A minibinder for the small subunit of exodeoxyribonuclease 7

The surface this binder covers is mostly helical, a long stretch of nonpolar side chains interspersed with charged and polar ones. It belongs to the exodeoxyribonuclease 7 small subunit from Candidatus Cloacimonadota, and the sequence used may be one domain of that protein. Every structure and outcome here is a prediction, and none rests on a binding measurement.

Target sequence: MNPQEINTKISFEEAIQKLESVIDSLNNPAEPLQKLLDLYEEGVNYLNICKQRLSEAEAKVSILDQKLQEQNQTEP

Starting binder, a helical design of 85 residues: MLSEEEVRRRNRERVERAADAFFSALAEYADDDPEFRRLVAEHRDEVLEAIRSSDRNEALAERMARAFARFQRRVREALERERRR

Backbone model:
């Protein structure tokens, strides 16, 4: 089941910061190879969230741009 | 002051840089395994292409899931080689 309501869903900024933290862990030579799968899964998840938030933002801008064209007949 | 177009572009570039750094760190982590580097490079290319195309959702998720499964298998094989050392 999904979290019933993403009232604290991860934002783009939070997800990209989490991804950067995973990258720091991957660069740490003390980490054993067995943790690579866990780090990879975390990194993939955050990267996917970043992409999702970016796609949501791009869709919102496209809708706004279309509205402005209809109202003002100008380019932003 | 940043335009909305520039904010979108900046955020896309941030995701591309983070993905590039992530896969570079992965490749360095399991050094000397050419199949691991190949898997990482293939996964990186797929993710970067999907980010640039702005297309989305199910196709990206499916590609990442397949790449993840291949990646897991390769890492498991690398762990088995290391254990025999």
């Amino acid at each position: 089941m999904n979290p019933q309501e993403i009232n604290t869903k991860i934002s783009f900024e939070e997800a990209i910061q989490k991804l950067e933290s995973v990258i720091d862990s991957l660069n740490n030579p003390a980490e054993p190879l067995q943790k690579l799968l866990d780090l990879y899964e975390e990194g993939v998840n955050y990267l996917n969230i970043c992409k999702q938030r970016l796609s949501e933002a791009e869709a919102k801008v496209s809708i706004l741009d279309q509205k402005l064209q209809e109202q003002n007949q100008t380019e932003p | 002051m940043l335009s909305e177009e520039e904010v979108r572009r900046r955020n896309r570039e941030r995701v591309e840089r983070a993905a590039d750094a992530f896969f570079s760190a992965l490749a360095e982590y399991a050094d000397d395994d050419p199949e691991f580097r190949r898997l990482v490079a293939e996964h990186r290319d797929e993710v970067l292409e999907a980010i640039r195309s702005s297309d989305r959702n199910e196709a990206l998720a499916e590609r990442m899931a397949r790449a993840f499964a291949r990646f897991q298998r390769r890492v498991r094989e690398a762990l088995e080689r290391e254990r025999r050392r």

Each trial mutates the working design, meaning the best binder so far, and is compared with it. At the outset, the prediction cannot place the binder on the target with confidence.

Trial 1. F22N, in the binder's first helix, comes out behind in the prediction. A large aromatic side chain gives way to a small polar amide, which offers less nonpolar surface to bury. Neither version docks reliably, however, so no particular contact explains the result. Phe22 stays.

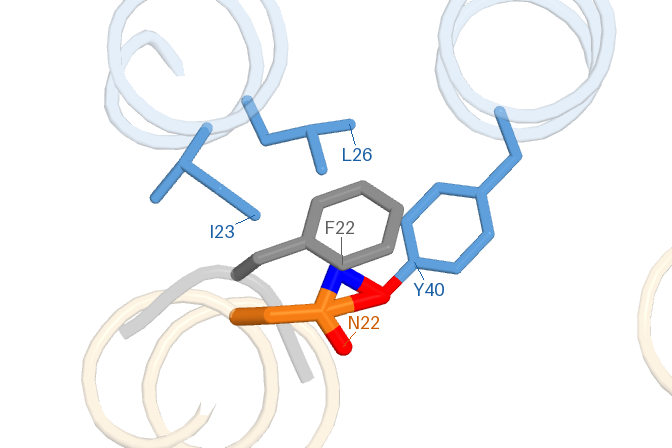
F22N near target Ile23, Leu26 and Tyr40, with the old binder laid onto the new pose; in the close-ups, old side chains are gray, new ones orange and target residues blue. Only one of the repeated predictions is pictured each time, with dashes for its possible hydrogen bonds; the text goes by what most predictions agree on, which may be fewer bonds.

Trial 2. With R14Y, also in the first helix, the binder falls behind in the prediction. The mutation trades a flexible, positively charged side chain for a neutral ring. The binder's placement is uncertain both before and after, which leaves the cause open. Arg14 stays.

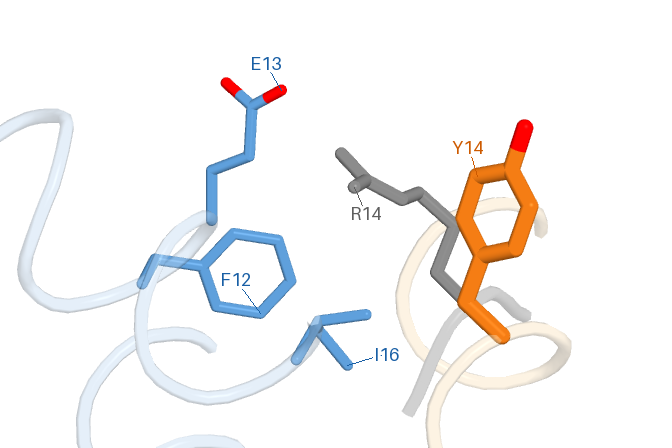
R14Y with target Phe12, Glu13 and Ile16.

Trial 3. A30V comes out ahead in the prediction. The binder now has a credible position on the target, in which Val30, on the first helix, rests against target Leu36. Valine's extra methyl groups suit a leucine neighbor and may help one docking arrangement prevail. A30V enters the working design.

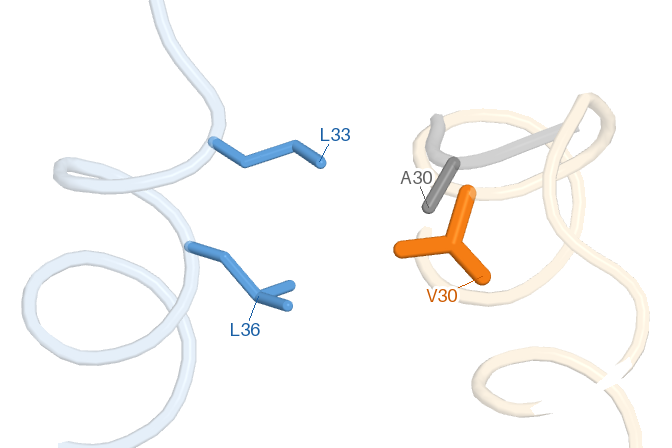
A30V with target Leu33 and Leu36.

Trial 4. The prediction puts R14E behind. In the working design, binder Arg14 forms a salt bridge with target Glu13 and lies against target Ile16; with glutamate there, the docking becomes uncertain again. An acid facing Glu13 would be repelled, but tyrosine also fares poorly here, so the likelier common cause is loss of the positive charge. Arg14 is kept.

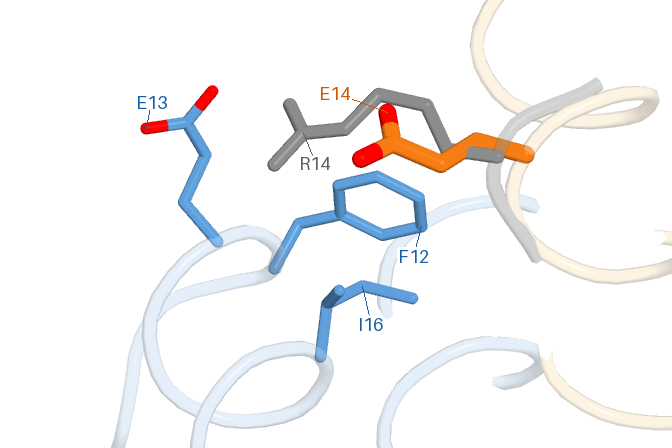
R14E with target Phe12, Glu13 and Ile16.

Trial 5. R8A comes out about level in the prediction. Arg8, early in the first helix, leans on target Ala57 and Val61, whereas alanine only grazes Leu54, Ala57 and Glu58. Binder Glu5 and Arg12 pick up target Val61 and Leu54 respectively, while binder Phe22 and Asn57 lose target Val44 and Ser55. The gains and losses may cancel, and the mutation is not adopted.

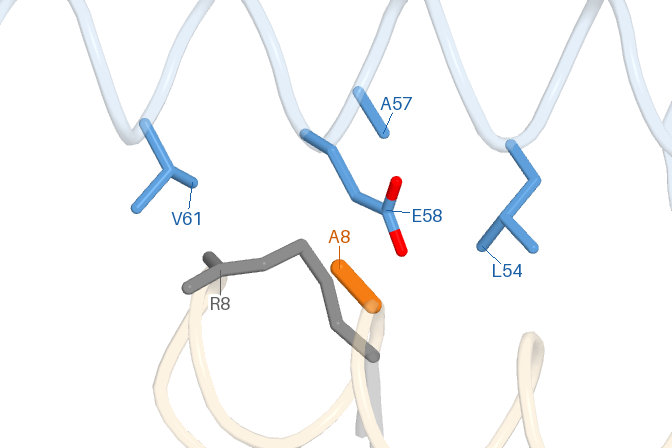
R8A with target Leu54, Ala57, Glu58 and Val61.

Trial 6. Together, A18G, L26I, V30T and Q72E leave the prediction roughly unchanged. In the first helix, Gly18 keeps only a faint version of alanine's contact with target Leu19, Ile26 meets target Leu26 and Tyr40 just as leucine does, and the more polar Thr30 lets go of target Leu36. In the third helix, Glu72 settles against target Leu37, where glutamine only brushes Glu41. Individual effects could be masking one another, and none of the four is kept.

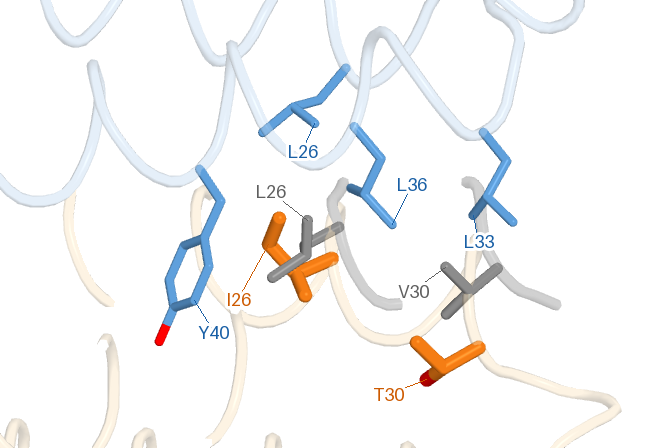
L26I and V30T with target Leu26, Leu33, Leu36 and Tyr40.

Trial 7. V75L, in the third helix, ends up about even in the prediction. Valine touches target Leu36 and Leu37, while the longer leucine keeps only Leu36. Elsewhere, the salt bridge from binder Arg12 to target Glu58 disappears. Either aliphatic side chain seems acceptable beside these leucines, and Val75 remains.

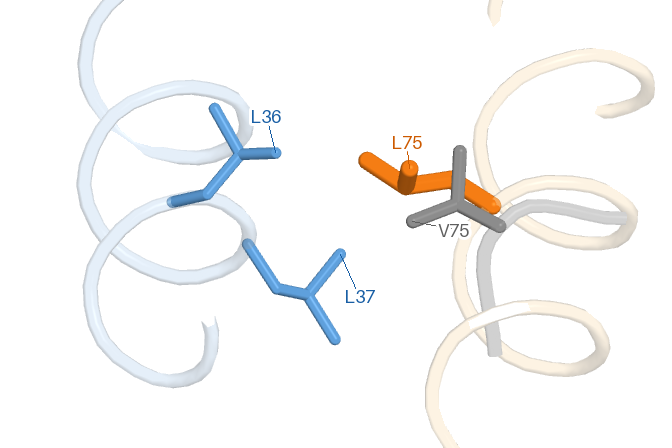
V75L with target Leu36 and Leu37.

Trial 8. L60F comes out far ahead in the prediction. Leu60, in the third helix, has no lasting contact with the target, but phenylalanine reaches target Leu47, Asn48 and Lys51. The broad ring probably fills space that leucine leaves open, and even a lysine offers a nonpolar stem to lie against. Nearby, binder Asp55 gains a backbone hydrogen bond to target Lys51 and binder Met64 meets target Val44, although binder Val30 loses target Leu36. L60F joins the working design.

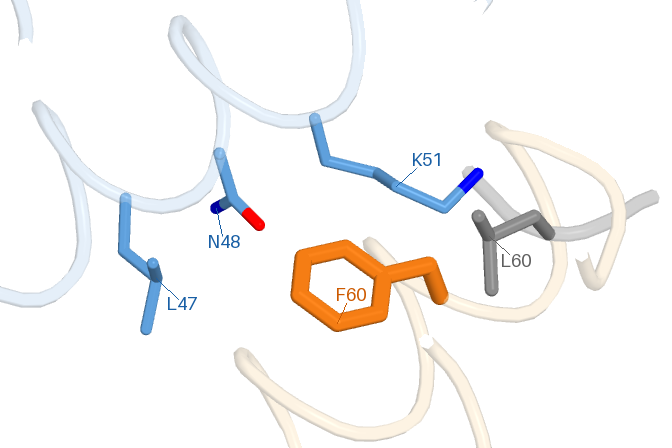
L60F with target Leu47, Asn48 and Lys51.

Trial 9. E4A lands behind in the prediction. Glu4, near the start of the first helix, only skims target Val61, and alanine makes no persistent contact. Binder Leu26 gains target Leu36. These small changes do not explain the setback, and the working design keeps Glu4.

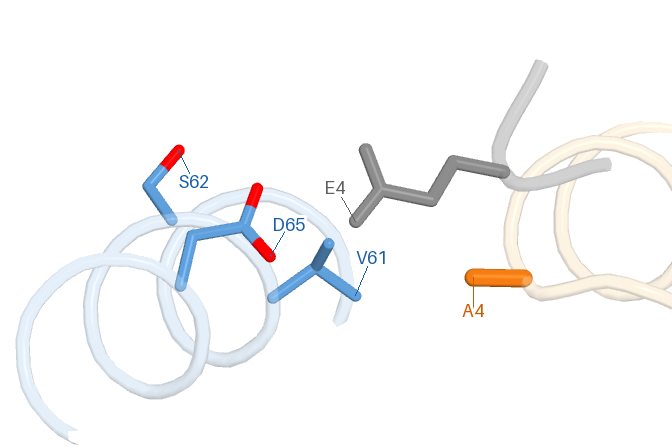
E4A with target Val61, Ser62 and Asp65.

Trial 10. For F71Q, the prediction is about level. Phe71, in the third helix, lies on target Leu36 and Tyr40; glutamine makes only glancing contact with Tyr40, and the binder shifts on the target. Binder Arg14, Leu26 and Tyr29 gain target Ile16, Leu36 and Leu33 respectively, while hydrogen bonds to target Lys51 and Ser55 are lost. The rearrangement may compensate for the missing ring. Phe71 is retained.

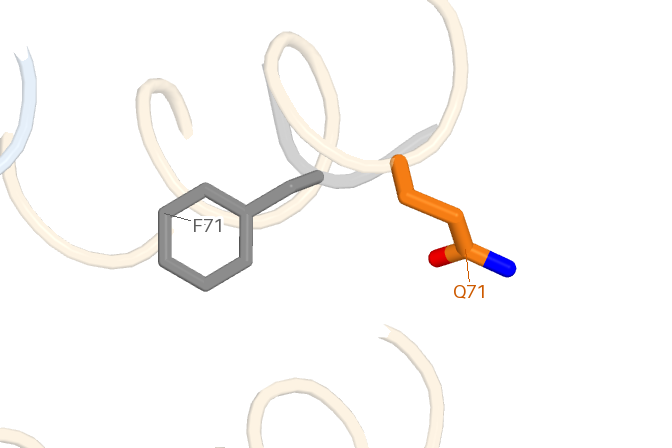
F71Q, with the old binder laid onto the new pose and no target residue close enough to draw.

Trial 11. The combination of E4A, N11G and Y29Q, all in the first helix, moves ahead in the prediction. Ala4 now touches target Asp65. Gly11 gives up most of asparagine's contact with target Phe12, which binder Arg14 picks up. Tyr29 donates a hydrogen bond to the backbone of target Glu31; Gln29 bonds instead to the backbone of target Leu26 and still lies against the Leu26 and Leu36 side chains. Smaller residues may let the helix seat differently. Since E4A alone comes out behind, the gain presumably needs one or both of its companions. All three are carried forward.

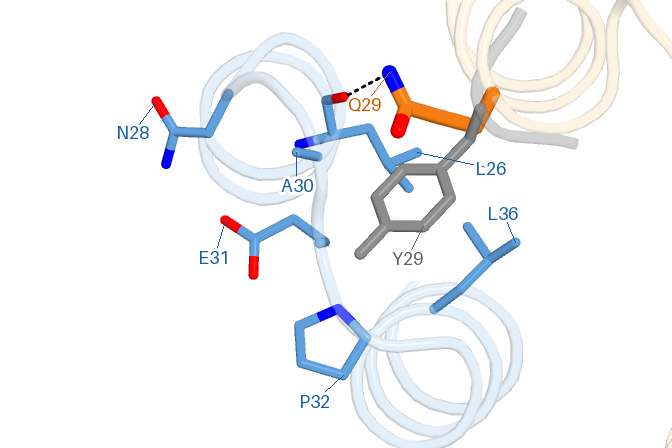
Y29Q with target Leu26, Asn28, Glu31 and Leu36.

Trial 12. A25Y, V75L and L79F together come out far behind in the prediction. Beforehand, Ala25 in the first helix touches target Leu26, while in the third helix Val75 meets target Leu33 and Leu37 and Leu79 meets Leu33. Afterwards the binder has no dependable placement. Each mutation adds bulk at an existing contact, so crowding is plausible. V75L alone makes little difference in an earlier design, which casts suspicion on the new rings without singling out either. The set is dropped.

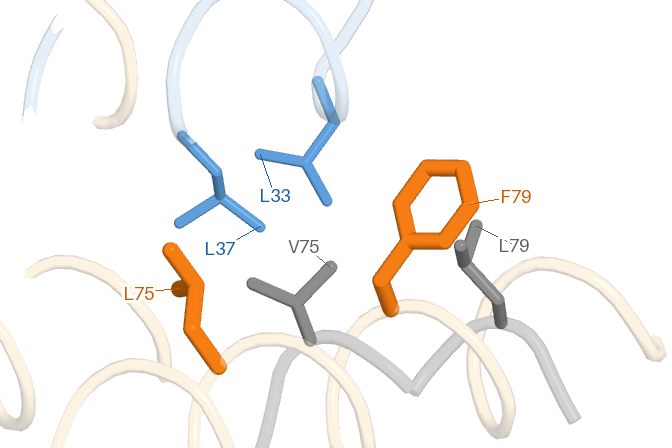
V75L and L79F with target Leu33 and Leu37.

Trial 13. With R12G, V15I, S54T and F68I, the binder comes out ahead in the prediction. In the first helix, Gly12 gives up the salt bridge to target Glu58, and binder Arg8 takes it over. Ile15 keeps valine's contacts with target Phe12, Cys50 and Leu54 and adds Lys51. Thr54, in a loop, loses serine's faint contacts with target Lys51 and Glu58. In the third helix, Ile68 meets target Val44, in place of the Leu37, Tyr40 and Glu41 that phenylalanine covers. Binder Ala4 and Val7 also gain target Ser62 and Ala57. A better fit along the first helix may be responsible, but no mutation can be credited alone. All four enter the working design.

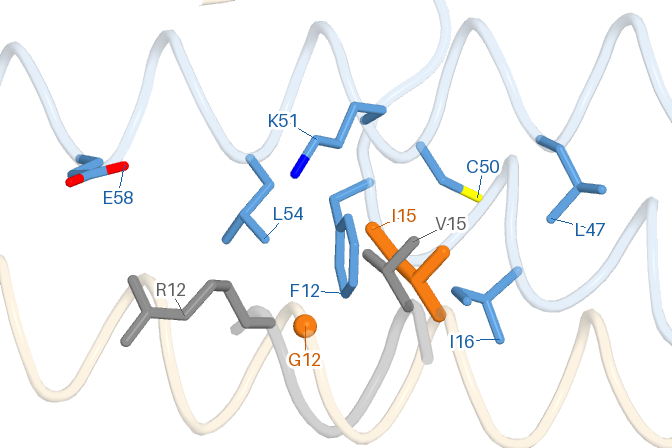
V15I and R12G with target Phe12, Cys50, Lys51, Leu54 and Glu58.

Trial 14. Q72F drops far behind in the prediction. Gln72, in the third helix, sits at the fringe of target Tyr40 and Glu41. Phenylalanine makes fuller contact with Tyr40, but binder Asn57 and Leu79, toward opposite ends of that helix, lose target Ser55 and Leu33. The ring may wedge the helix out of position, so that a local gain costs more elsewhere. Gln72 stays.

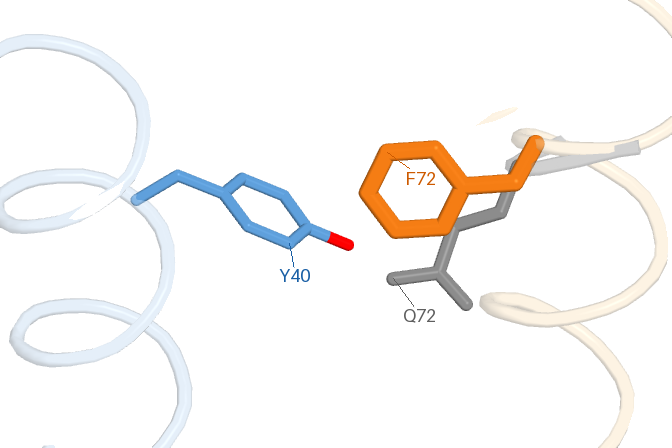
Q72F with target Tyr40, the old binder laid onto the new pose.

Trial 15. The prediction places F60L far behind. Phe60 spans target Asn48 and Lys51, whereas leucine reaches only Lys51. Binder Gln29 loses a hydrogen bond to the backbone of target Asn28, binder Asn57 loses target Ser55, and new nonpolar contacts from binder Phe22 and Leu26 evidently do not compensate. This swap has a large effect in both directions and in different backgrounds, good evidence that the ring matters. Phe60 is kept.

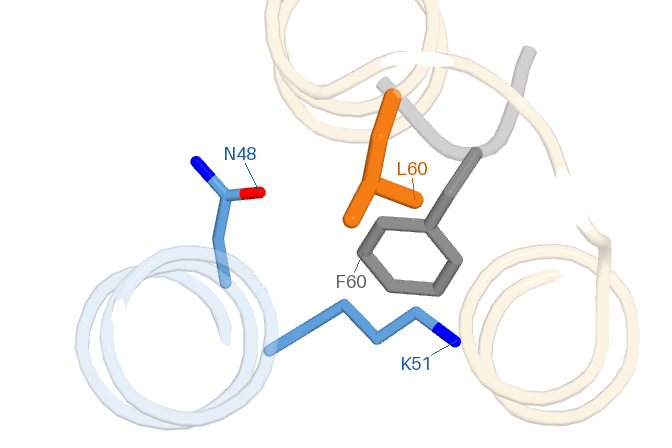
F60L with target Asn48 and Lys51.

Trial 16. F71W comes out far behind in the prediction. Both rings lie against target Tyr40, but with tryptophan, binder Ile15 loses target Lys51 and binder Asn57 loses target Ser55, while binder Phe22 gains target Val44. Because glutamine is tolerated here in an earlier design, the problem is probably excess bulk that disturbs the wider fit. Phe71 remains.

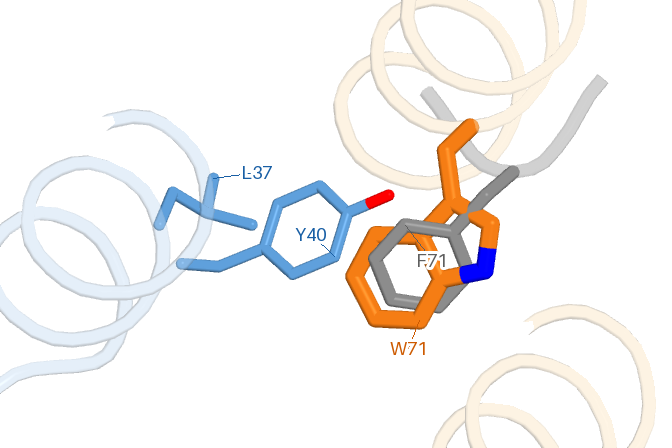
F71W with target Leu37 and Tyr40.

Trial 17. V7I finishes about level in the prediction. The slightly longer side chain, early in the first helix, exchanges target Ala57 for Val61, one nonpolar partner for another. Binder Asn57 again loses target Ser55, so that loss alone is unlikely to explain the large setbacks above. The working design keeps Val7.

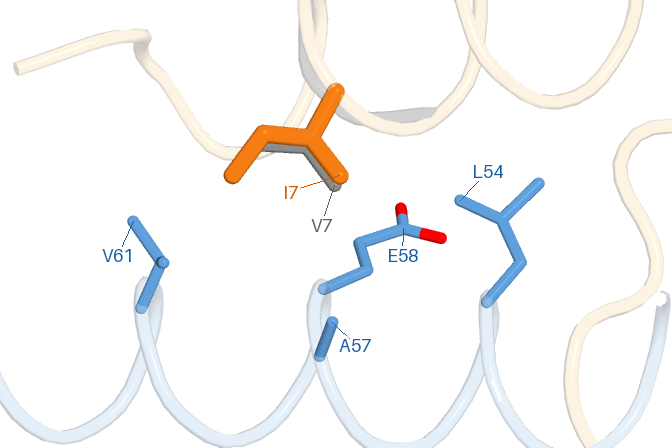
V7I with target Leu54, Ala57, Glu58 and Val61.

Trial 18. A18L makes no clear difference in the prediction. Alanine, midway along the first helix, touches target Leu19, and leucine extends that contact to Ile16 and Glu20. There appears to be room here, but covering more surface brings no predicted advantage, perhaps because part of it is charged. Ala18 stays.

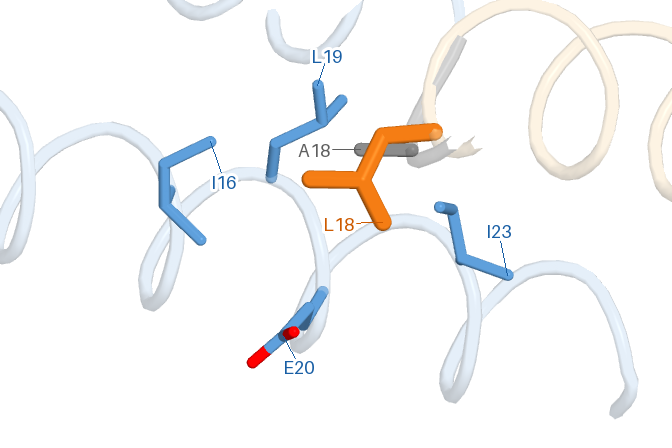
A18L with target Ile16, Leu19, Glu20 and Ile23.

Trial 19. G11W, I15Y, F71Y and E82M together fall far behind in the prediction. Trp11 presses against target Phe12, Leu54 and Ala57, where glycine makes little contact. Tyr15 gives up target Leu54 but reaches Leu47 and hydrogen-bonds to its backbone. Tyr71 has less contact with target Tyr40 than phenylalanine does, and Met82, late in the third helix, just reaches target Leu33, which glutamate does not. Meanwhile, binder Ala4, Val7 and Arg14 lose target Ser62, Ala57 and Phe12. Large rings on successive turns may pry up the start of the first helix, though the blame cannot be divided. None is adopted.

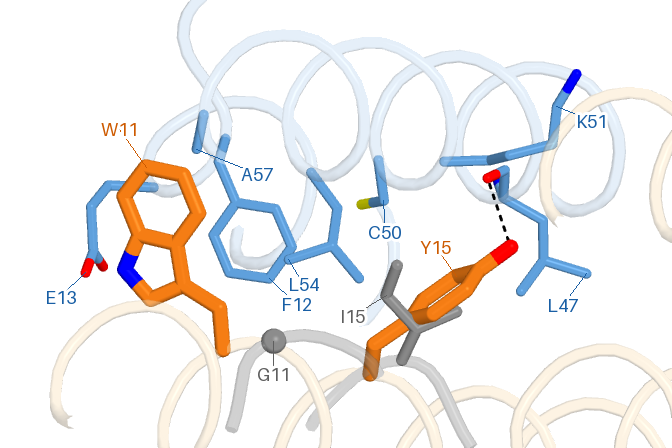
I15Y and G11W with target Phe12, Leu47, Cys50, Lys51, Leu54 and Ala57.

The best design overall is the one from trial 13, carrying E4A, N11G, R12G, V15I, Y29Q, A30V, S54T, L60F and F68I. It comes out far ahead of the starting binder in the prediction, and its interface is modelled with confidence.

Final binder: MLSAEEVRRRGGERIERAADAFFSALAEQVDDDPEFRRLVAEHRDEVLEAIRSTDRNEAFAERMARAIARFQRRVREALERERRR

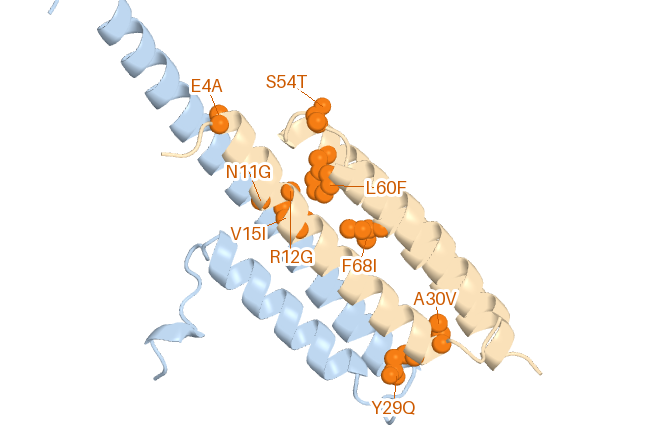
The final complex, with the target in pale blue, the binder in pale orange and the side chains that differ from the start as orange spheres.

Against this target, the predictions favor a nonpolar core supplied by the binder's first and third helices. The best-supported choice is phenylalanine at binder position 60, over target Asn48 and Lys51. Binder Phe22 is also central, sitting among target Leu19, Val22, Ile23, Leu26, Tyr40 and Gly43. Medium-sized nonpolar side chains complete the core, though none is tested alone: binder Ile15 against target Phe12, Cys50 and Leu54, Met64 and Ile68 against target Val44, and Leu79 against target Leu33.

Around that core, the predictions favor complementary polar groups, most clearly a positive charge at binder position 14, facing target Glu13. In the final model, binder Arg8 also pairs with target Glu58, binder Gln29 hydrogen-bonds to the backbone of target Leu26 and Asn28, and binder His43 to target Tyr40.

What the predictions mainly disfavor is added bulk where the helices already meet. Beside target Tyr40, they prefer phenylalanine to tryptophan at binder position 71 and glutamine to phenylalanine at 72. Larger rings at 11, 15, 25 and 79 are suspect too, although they appear only in combinations. Positions 7, 18 and 75 accept larger aliphatic side chains without predicted benefit. Added size is favored where it reaches uncovered target surface and leaves the rest of the binder seated.